The target is an actinomycete nucleotide-binding universal stress protein of the UspA family.

Target sequence: MDTGPVVVGVDGGPDSRRALIWAADYARTVDAPLIALTAFDVAPVFGPYAMSGAESPKKLEEQARQVLADTVRDTLGPDAVVQQLVMRGHPAESIVAASRDARLVVVGSRGRGGFAGMLLGSVSQHVVPHAHCPVVVLPRRDAD

Starting nanobody, numbered sequentially along the chain: EVQLVESGGGLVQAGGSLRLSCVASGIAISKLDLAWYRQPPGNERDWVATIGTFLTRYADSVKGRFTVSRDNAKNTLYLQMNSLEPEDTATYYCWDIYDQIWGQGTLVTVSS

The predicted pose of the binder on its target:
Amino acid sequence: MDTGPVVVGVDGGPDSRRALIWAADYARTVDAPLIALTAFDVAPVFGPYAMSGAESPKKLEEQARQVLADTVRDTLGPDAVVQQLVMRGHPAESIVAASRDARLVVVGSRGRGGFAGMLLGSVSQHVVPHAHCPVVVLPRRDAD
Amino acid sequence: EVQLVESGGGLVQAGGSLRLSCVASGIAISKLDLAWYRQPPGNERDWVATIGTFLTRYADSVKGRFTVSRDNAKNTLYLQMNSLEPEDTATYYCWDIYDQIWGQGTLVTVSS
Repeated sequence: MDTGPVVVGVDGGPDSRRALIWAADYARTVDAPLIALTAFDVAPVFGPYAMSGAESPKKLEEQARQVLADTVRDTLGPDAVVQQLVMRGHPAESIVAASRDARLVVVGSRGRGGFAGMLLGSVSQHVVPHAHCPVVVLPRRDAD
Repeated sequence: EVQLVESGGGLVQAGGSLRLSCVASGIAISKLDLAWYRQPPGNERDWVATIGTFLTRYADSVKGRFTVSRDNAKNTLYLQMNSLEPEDTATYYCWDIYDQIWGQGTLVTVSS
């Protein structure tokens, strides 16, 4: 394909699982590769987590890789053809970078830290105006 | 909140058919992305099928034999299982992918 892959941002939360399902269906429909992308951020740690000693970059990468693998397997099955990409850096910036070669980027409206009443989470708010390709933002499931 | 209740399990001879039901409450089934899983005795849960708004996928081991479908009027997801084999013996669960909510399971035993 000369139009690039479909890229979906995955953080393991409910909105990203919906995004993954939608992206998989779209990629199949247009006969494009699917890339599921997650990011882990290694920042100076202050406060309680600095005292735990559990936040090494290697451990954070392994945790991110595991979340991505579990989400893809649990959502699409163990045999799904999905390239899984783990990037070091801020999630939104990682997705924007990936958009340069993608035909489409798919994100959920919120990540793990979203709360009721928030229209868009910080990742989608950053990705939409900065992406280098069209962006699909999936709204939250109507719980009410 | 979302609740899922499976039913329809039982004993069936190899080559037979069985239809499982997963009744949802708390949300319309049309808004759910659901999966069927099964747990064979003494083993981990295995993915069987995913049914989303636009997407249905099946594990290779059940393709051509199992079919998922929805009945929106009854708020129910079905798993039609044909050509059953002893290896299909398991407790079958439906699972709400969005909130990661499991039903209680229904046991299917396939005798040779």

All structures and binding effects here are computed estimates, which only experiments could confirm.

## Round 1: L32Q and Y98L

Binder L32, in CDR1, only grazes target R141. Binder Y98, in CDR3, lies against target P14, D15, R18 and R141 and hydrogen-bonds to D15 and, by its backbone, R17. The pair seems to hurt predicted binding badly. No reliable pose emerges, possibly because leucine lacks tyrosine's ring and hydroxyl.

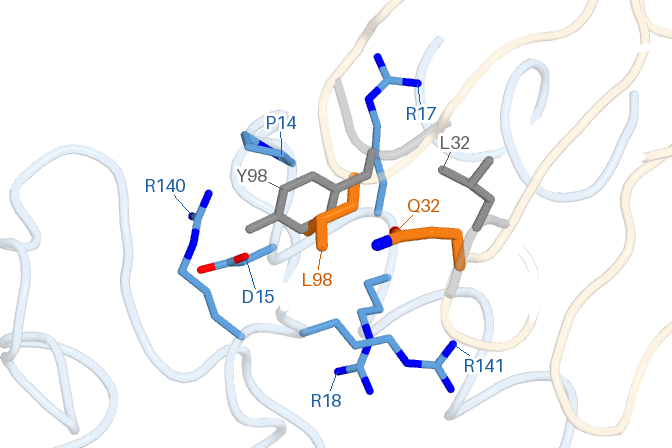
Y98L and L32Q near target D15, R18 and R141, with old side chains gray, new ones orange and target residues blue. Here and below, any dashes link polar atoms that lie close in one sampled model; the text goes by what most predictions agree on, which may be fewer bonds.

## Round 2: I27T and Y98L

Y98L returns, now with a change to CDR1's I27, which rests against target R141. I'd call this a heavy loser for predicted binding. The pose is again uncertain, casting suspicion on the shared Y98L.

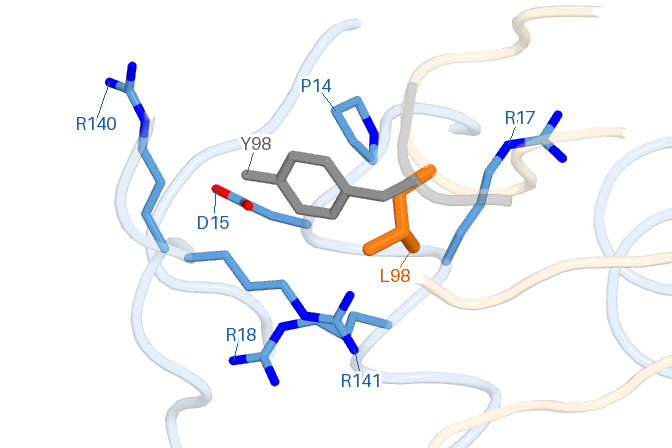
Y98L near target P14, D15, R18 and R141.

## Round 3: K31Y and R57N

Binder K31 leans on target R141, while R57, in CDR2, contacts target L76 and A80 and hydrogen-bonds to the L76 backbone. For modelled binding, the pair is very harmful. Asparagine may be too short to replace arginine, but without a dependable pose neither mutation can be singled out.

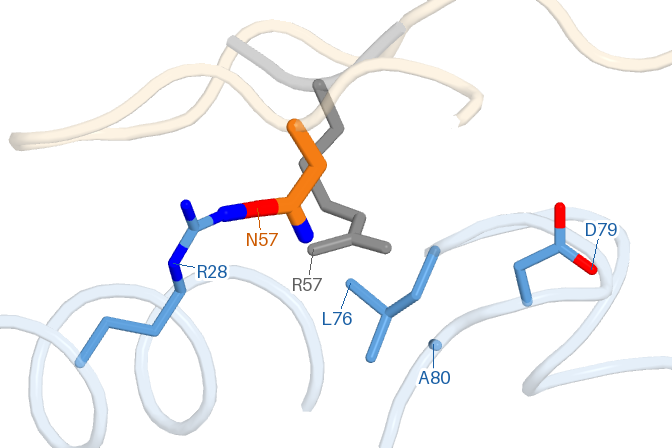
R57N near target L76, D79 and A80.

## Round 4: K31R and Y98M

Both original binder residues touch target R141, and Y98 also reaches P14, D15 and R18. What the pair does is sharply reduce predicted binding, leaving no trustworthy pose. K31R preserves the charge, so the lost tyrosine is the likelier cause.

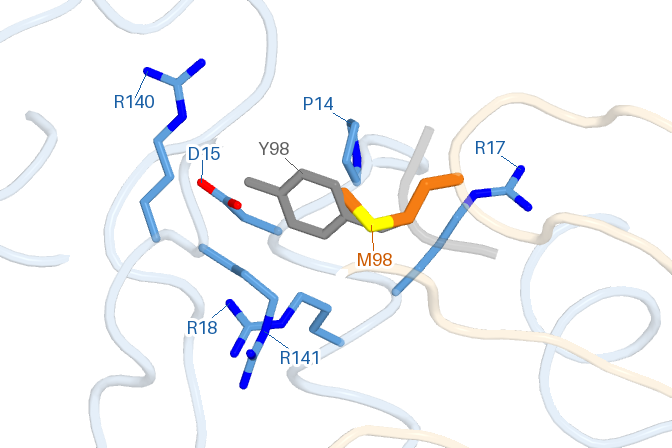
Y98M near target D15, R18 and R141.

## Round 5: L32G and Y98T

Binder L32 loses the side chain that brushes target R141, and Y98 loses its ring beside D15 and R18. Computed affinity falls far below the working design's, with no settled pose. Every Y98 replacement so far points to a need for tyrosine, though each has a companion mutation. The starting sequence remains the working design.

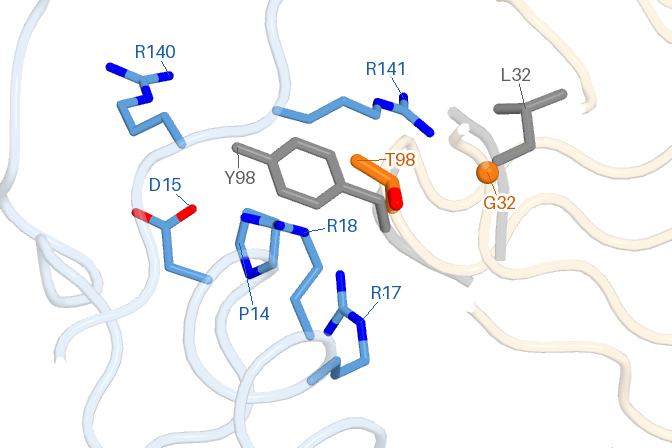
Y98T and L32G near target D15, R18 and R141, with the variant laid onto the earlier design's pose.

## Round 6: L55F and T56A

In CDR2, L55 touches target I21, and T56 has no lasting contact. Carrying both mutations, the binder forms a much stronger predicted interaction and becomes the working design.

F55 lies against target D25 and R28, and A56 skims R28. The backbones of binder T53 and F54 now hydrogen-bond to D25, while binder R57 leaves L76 and A80 to bond with the target's A24 backbone. The loop seems to settle along this helix, perhaps helped by a flat ring against arginine, though the credit belongs to the pair.

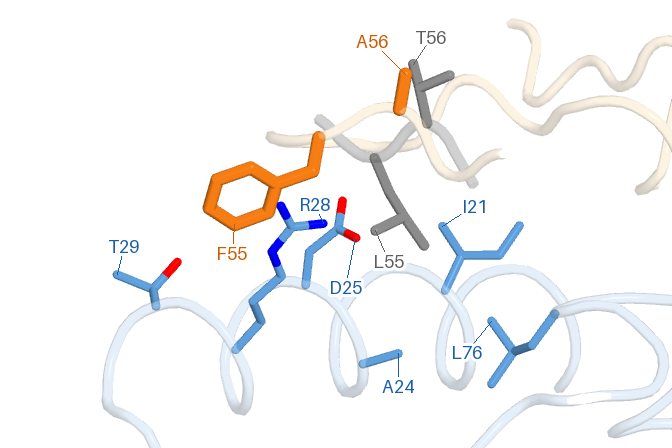
L55F and T56A near target I21, D25 and R28.

## Round 7: F54I

Binder F54 meets target D25 through side-chain contact and a backbone hydrogen bond. F54I seems to help predicted binding and is kept. I54 preserves both interactions, and binder R57 regains contact with target L76. The smaller, branched side chain may let the loop sit more comfortably.

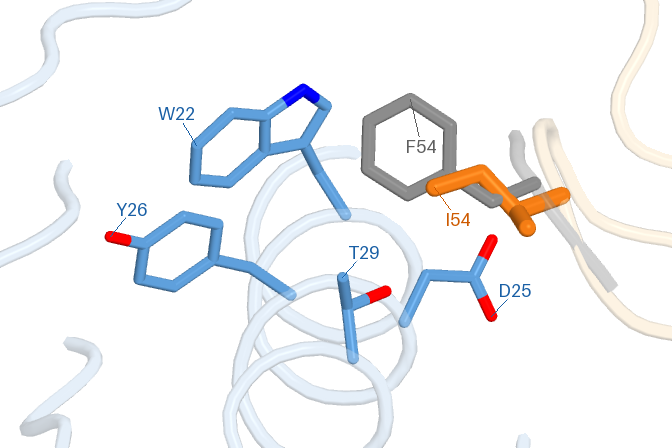
F54I near target W22, D25, Y26 and T29.

## Round 8: F55R

Binder F55 covers target D25 and R28. I'd call F55R a big loser for modelled binding. R55 keeps those contacts and hydrogen-bonds to target T29, but brings positive charge close to R28. Repulsion may unseat the loop, as the backbone bonds from binder T53 and I54 to D25 disappear.

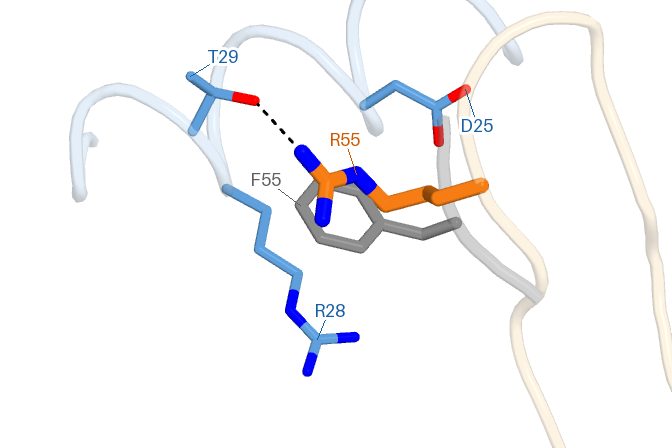
F55R near target D25, R28 and T29.

## Round 9: F55E

The same ring over target D25 and R28 now becomes an acid. For predicted binding, F55E is very harmful. E55 forms a salt bridge with R28 but sits near the negative D25. With opposite charges side by side, this patch probably repels either charge and suits a neutral ring.

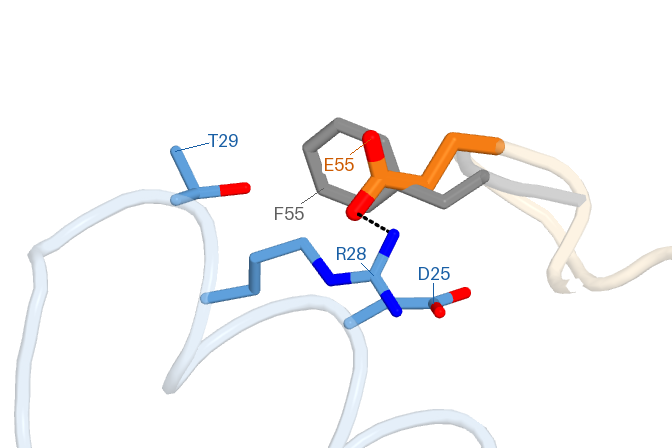
F55E near target D25, R28 and T29.

## Round 10: G52F and I54M

Binder G52 lightly touches target I21 and D25, while I54 contacts D25 and bonds to it through the backbone. Together the mutations greatly reduce computed binding.

F52 reaches target I21 and L76, and M54 loses the backbone bond. Despite some new contacts elsewhere, framework residues Y37 and W47 lose their holds on target D74 and L76, and binder T50 its bond to T75. The added ring may wedge the surfaces apart.

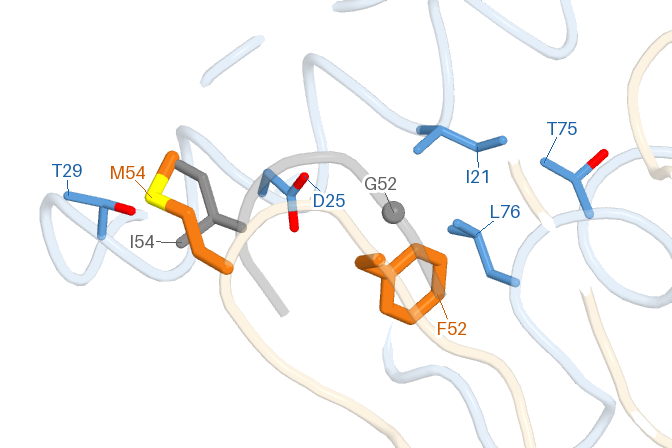
G52F and I54M near target I21, D25, T75 and L76.

## Round 11: T53H

Binder T53 hydrogen-bonds to target D25 through its backbone. With T53H, predicted affinity roughly matches that of the working design, which stays unchanged. H53 makes the same bond, so the side chain probably matters little.

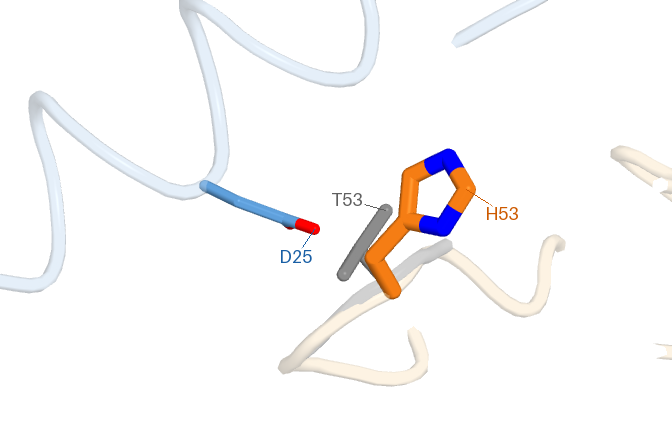
T53H beside target D25.

## Round 12: I54R and A56T

Binder I54 sits against target D25, and A56 brushes R28. Carrying these mutations, the binder has a weaker modelled interaction than the working design.

R54 makes no salt bridge and only grazes D25 and R28, while T56 has no steady contact. Binder positions 53 and 54 lose their backbone bonds to D25, and F55 shifts from R28 to target A24 and L76. The loop appears to slip, and either mutation could be responsible.

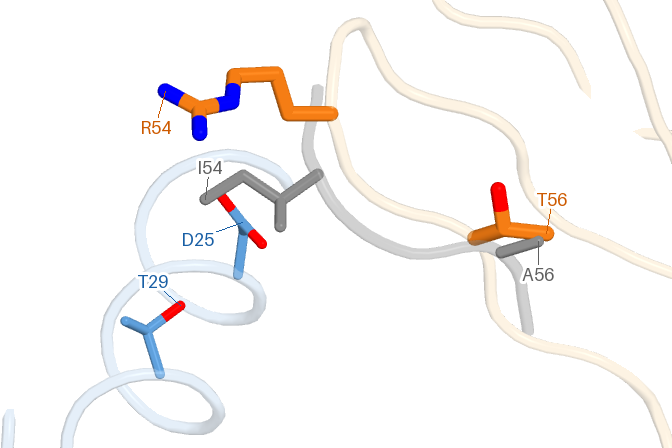
I54R and A56T near target D25 and T29.

## Round 13: I97V

Binder I97, in CDR3, touches target R17 and I21 and bonds to R17 through its backbone. I97V seems not to matter for predicted binding and is not kept. Valine preserves these contacts, suggesting that the extra carbon is dispensable.

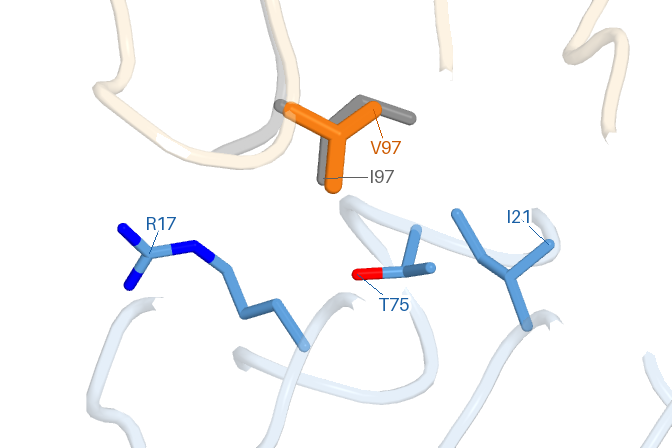
I97V near target R17, I21 and T75.

## Round 14: F55W and R57Y

Binder F55 lies over target D25 and R28. Binder R57 contacts target A24 and L76, bonds to the A24 backbone and forms a salt bridge with D25. I'd call the pair a winner for predicted binding, and it enters the working design.

W55 retains the ring contacts and adds a hydrogen bond to target T29. Y57 keeps the A24 and L76 interactions and replaces the salt bridge with hydrogen bonds to D25, including its backbone. Binder A56 gains a backbone bond to target R28, and binder D33 a salt bridge with target R18. Neutral rings that can hydrogen-bond seem to suit this helix, though their separate contributions are unknown.

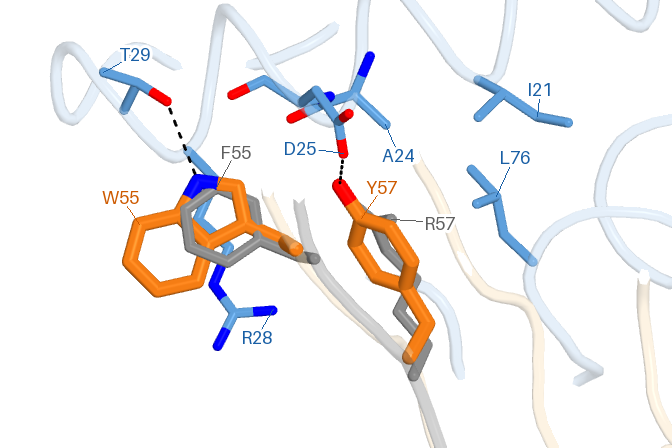
R57Y and F55W near target A24, D25, R28, T29 and L76.

## Round 15: D96Q and Q100W

Binder D96 forms a salt bridge with target R141, and Q100 rests against target R17. For computed binding, the pair is very harmful. W100 still touches R17, but Q96 hardly reaches R141. Binder D33 also loses its bridge to R18, and I97 its contact with I21. Removing the charge is a plausible cause, although tryptophan's bulk could contribute.

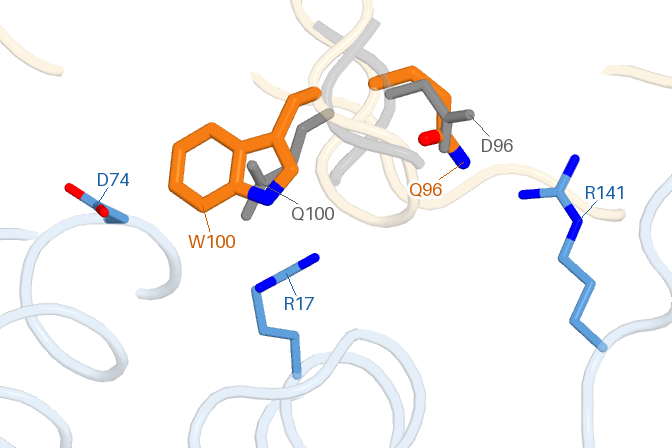
Q100W and D96Q near target R17, D74 and R141.

## Round 16: I27Y and I54G

Binder I27 contacts target R141, and I54 contacts target D25. The pair reduces predicted binding. Y27 still meets R141, whereas G54 keeps only the backbone bond to D25. Binder T53 gains a bond to D25, but D33 loses its bridge to target R18. Glycine may leave the loop too loose.

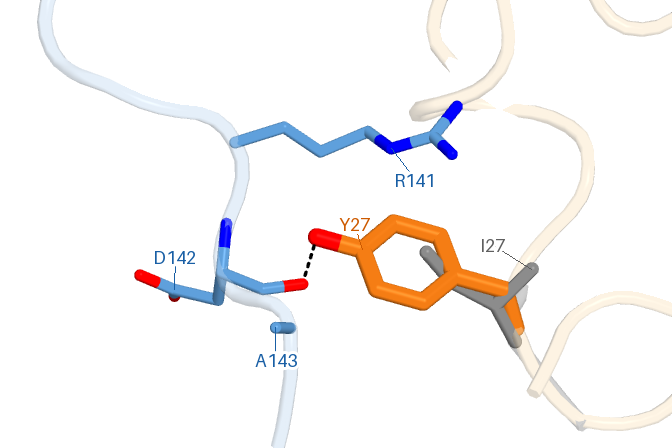
I27Y near target R141, D142 and A143.

## Round 17: I97V

Binder I97, against target R17 and I21, is shortened again, now alongside W55 and Y57. Predicted affinity is about level with the working design, which keeps isoleucine. The contacts persist, so either branched side chain seems adequate.

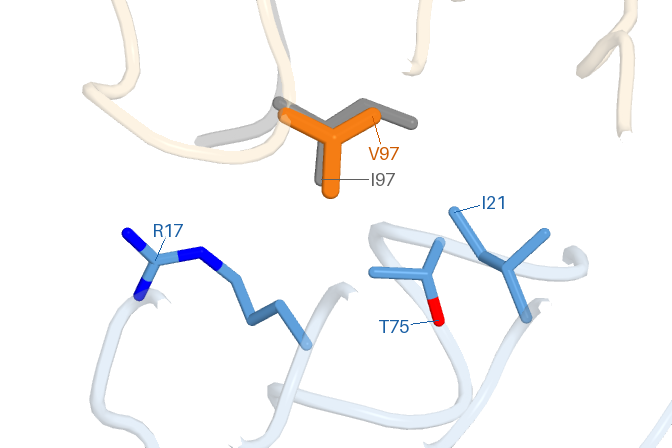
I97V beside target R17, I21 and T75.

## Round 18: G52Y and I54G

Binder G52 skims target I21 and D25, and I54 rests against D25. Carrying both mutations, the binder has a far weaker predicted interaction. No credible pose remains to explain it, but a ring at 52 may again crowd the interface.

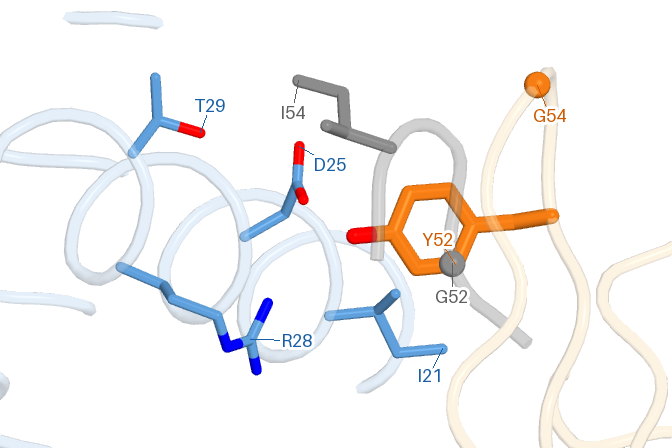
G52Y and I54G near target I21, D25 and R28.

## What this target wants

The best design is the one from round 14, carrying F54I, L55W, T56A and R57Y. It has a confidently modelled interface and is predicted to bind far better than the start.

Final sequence: EVQLVESGGGLVQAGGSLRLSCVASGIAISKLDLAWYRQPPGNERDWVATIGTIWAYYADSVKGRFTVSRDNAKNTLYLQMNSLEPEDTATYYCWDIYDQIWGQGTLVTVSS

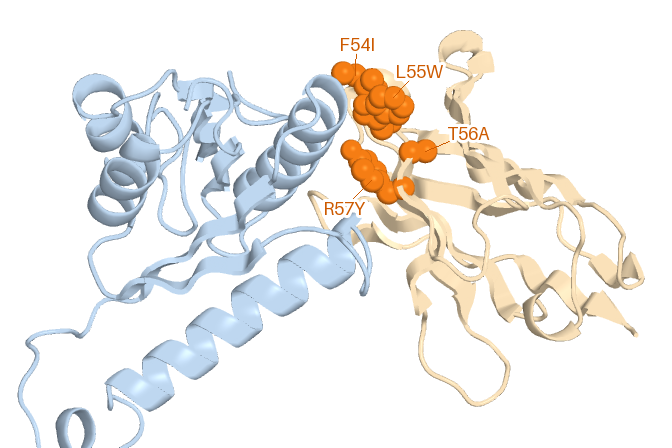
The final complex, with the target pale blue, the binder pale orange and side chains that differ from the start as orange spheres.

The predictions favor a CDR2 seated along target A24 to T29, with backbone bonds from binder positions 53 and 54 to D25. They favor isoleucine at 54, a neutral aromatic at 55, and alanine at 56 and tyrosine at 57, the last two chosen only in combinations. Position 53 accepts threonine or histidine.

In CDR3, they favor retaining Y98 against target P14, D15 and R18, the acids D96 and D99 facing target R141, and isoleucine or valine at 97. Binder D33 pairs with target R18, while Y37, W47 and T50 hold target D74 to G77, though these positions go untested.

The predictions argue against either charge at binder position 55 and, on evidence from paired mutations, against rings at 52, removing the side chain at 54, neutralizing D96 or replacing Y98.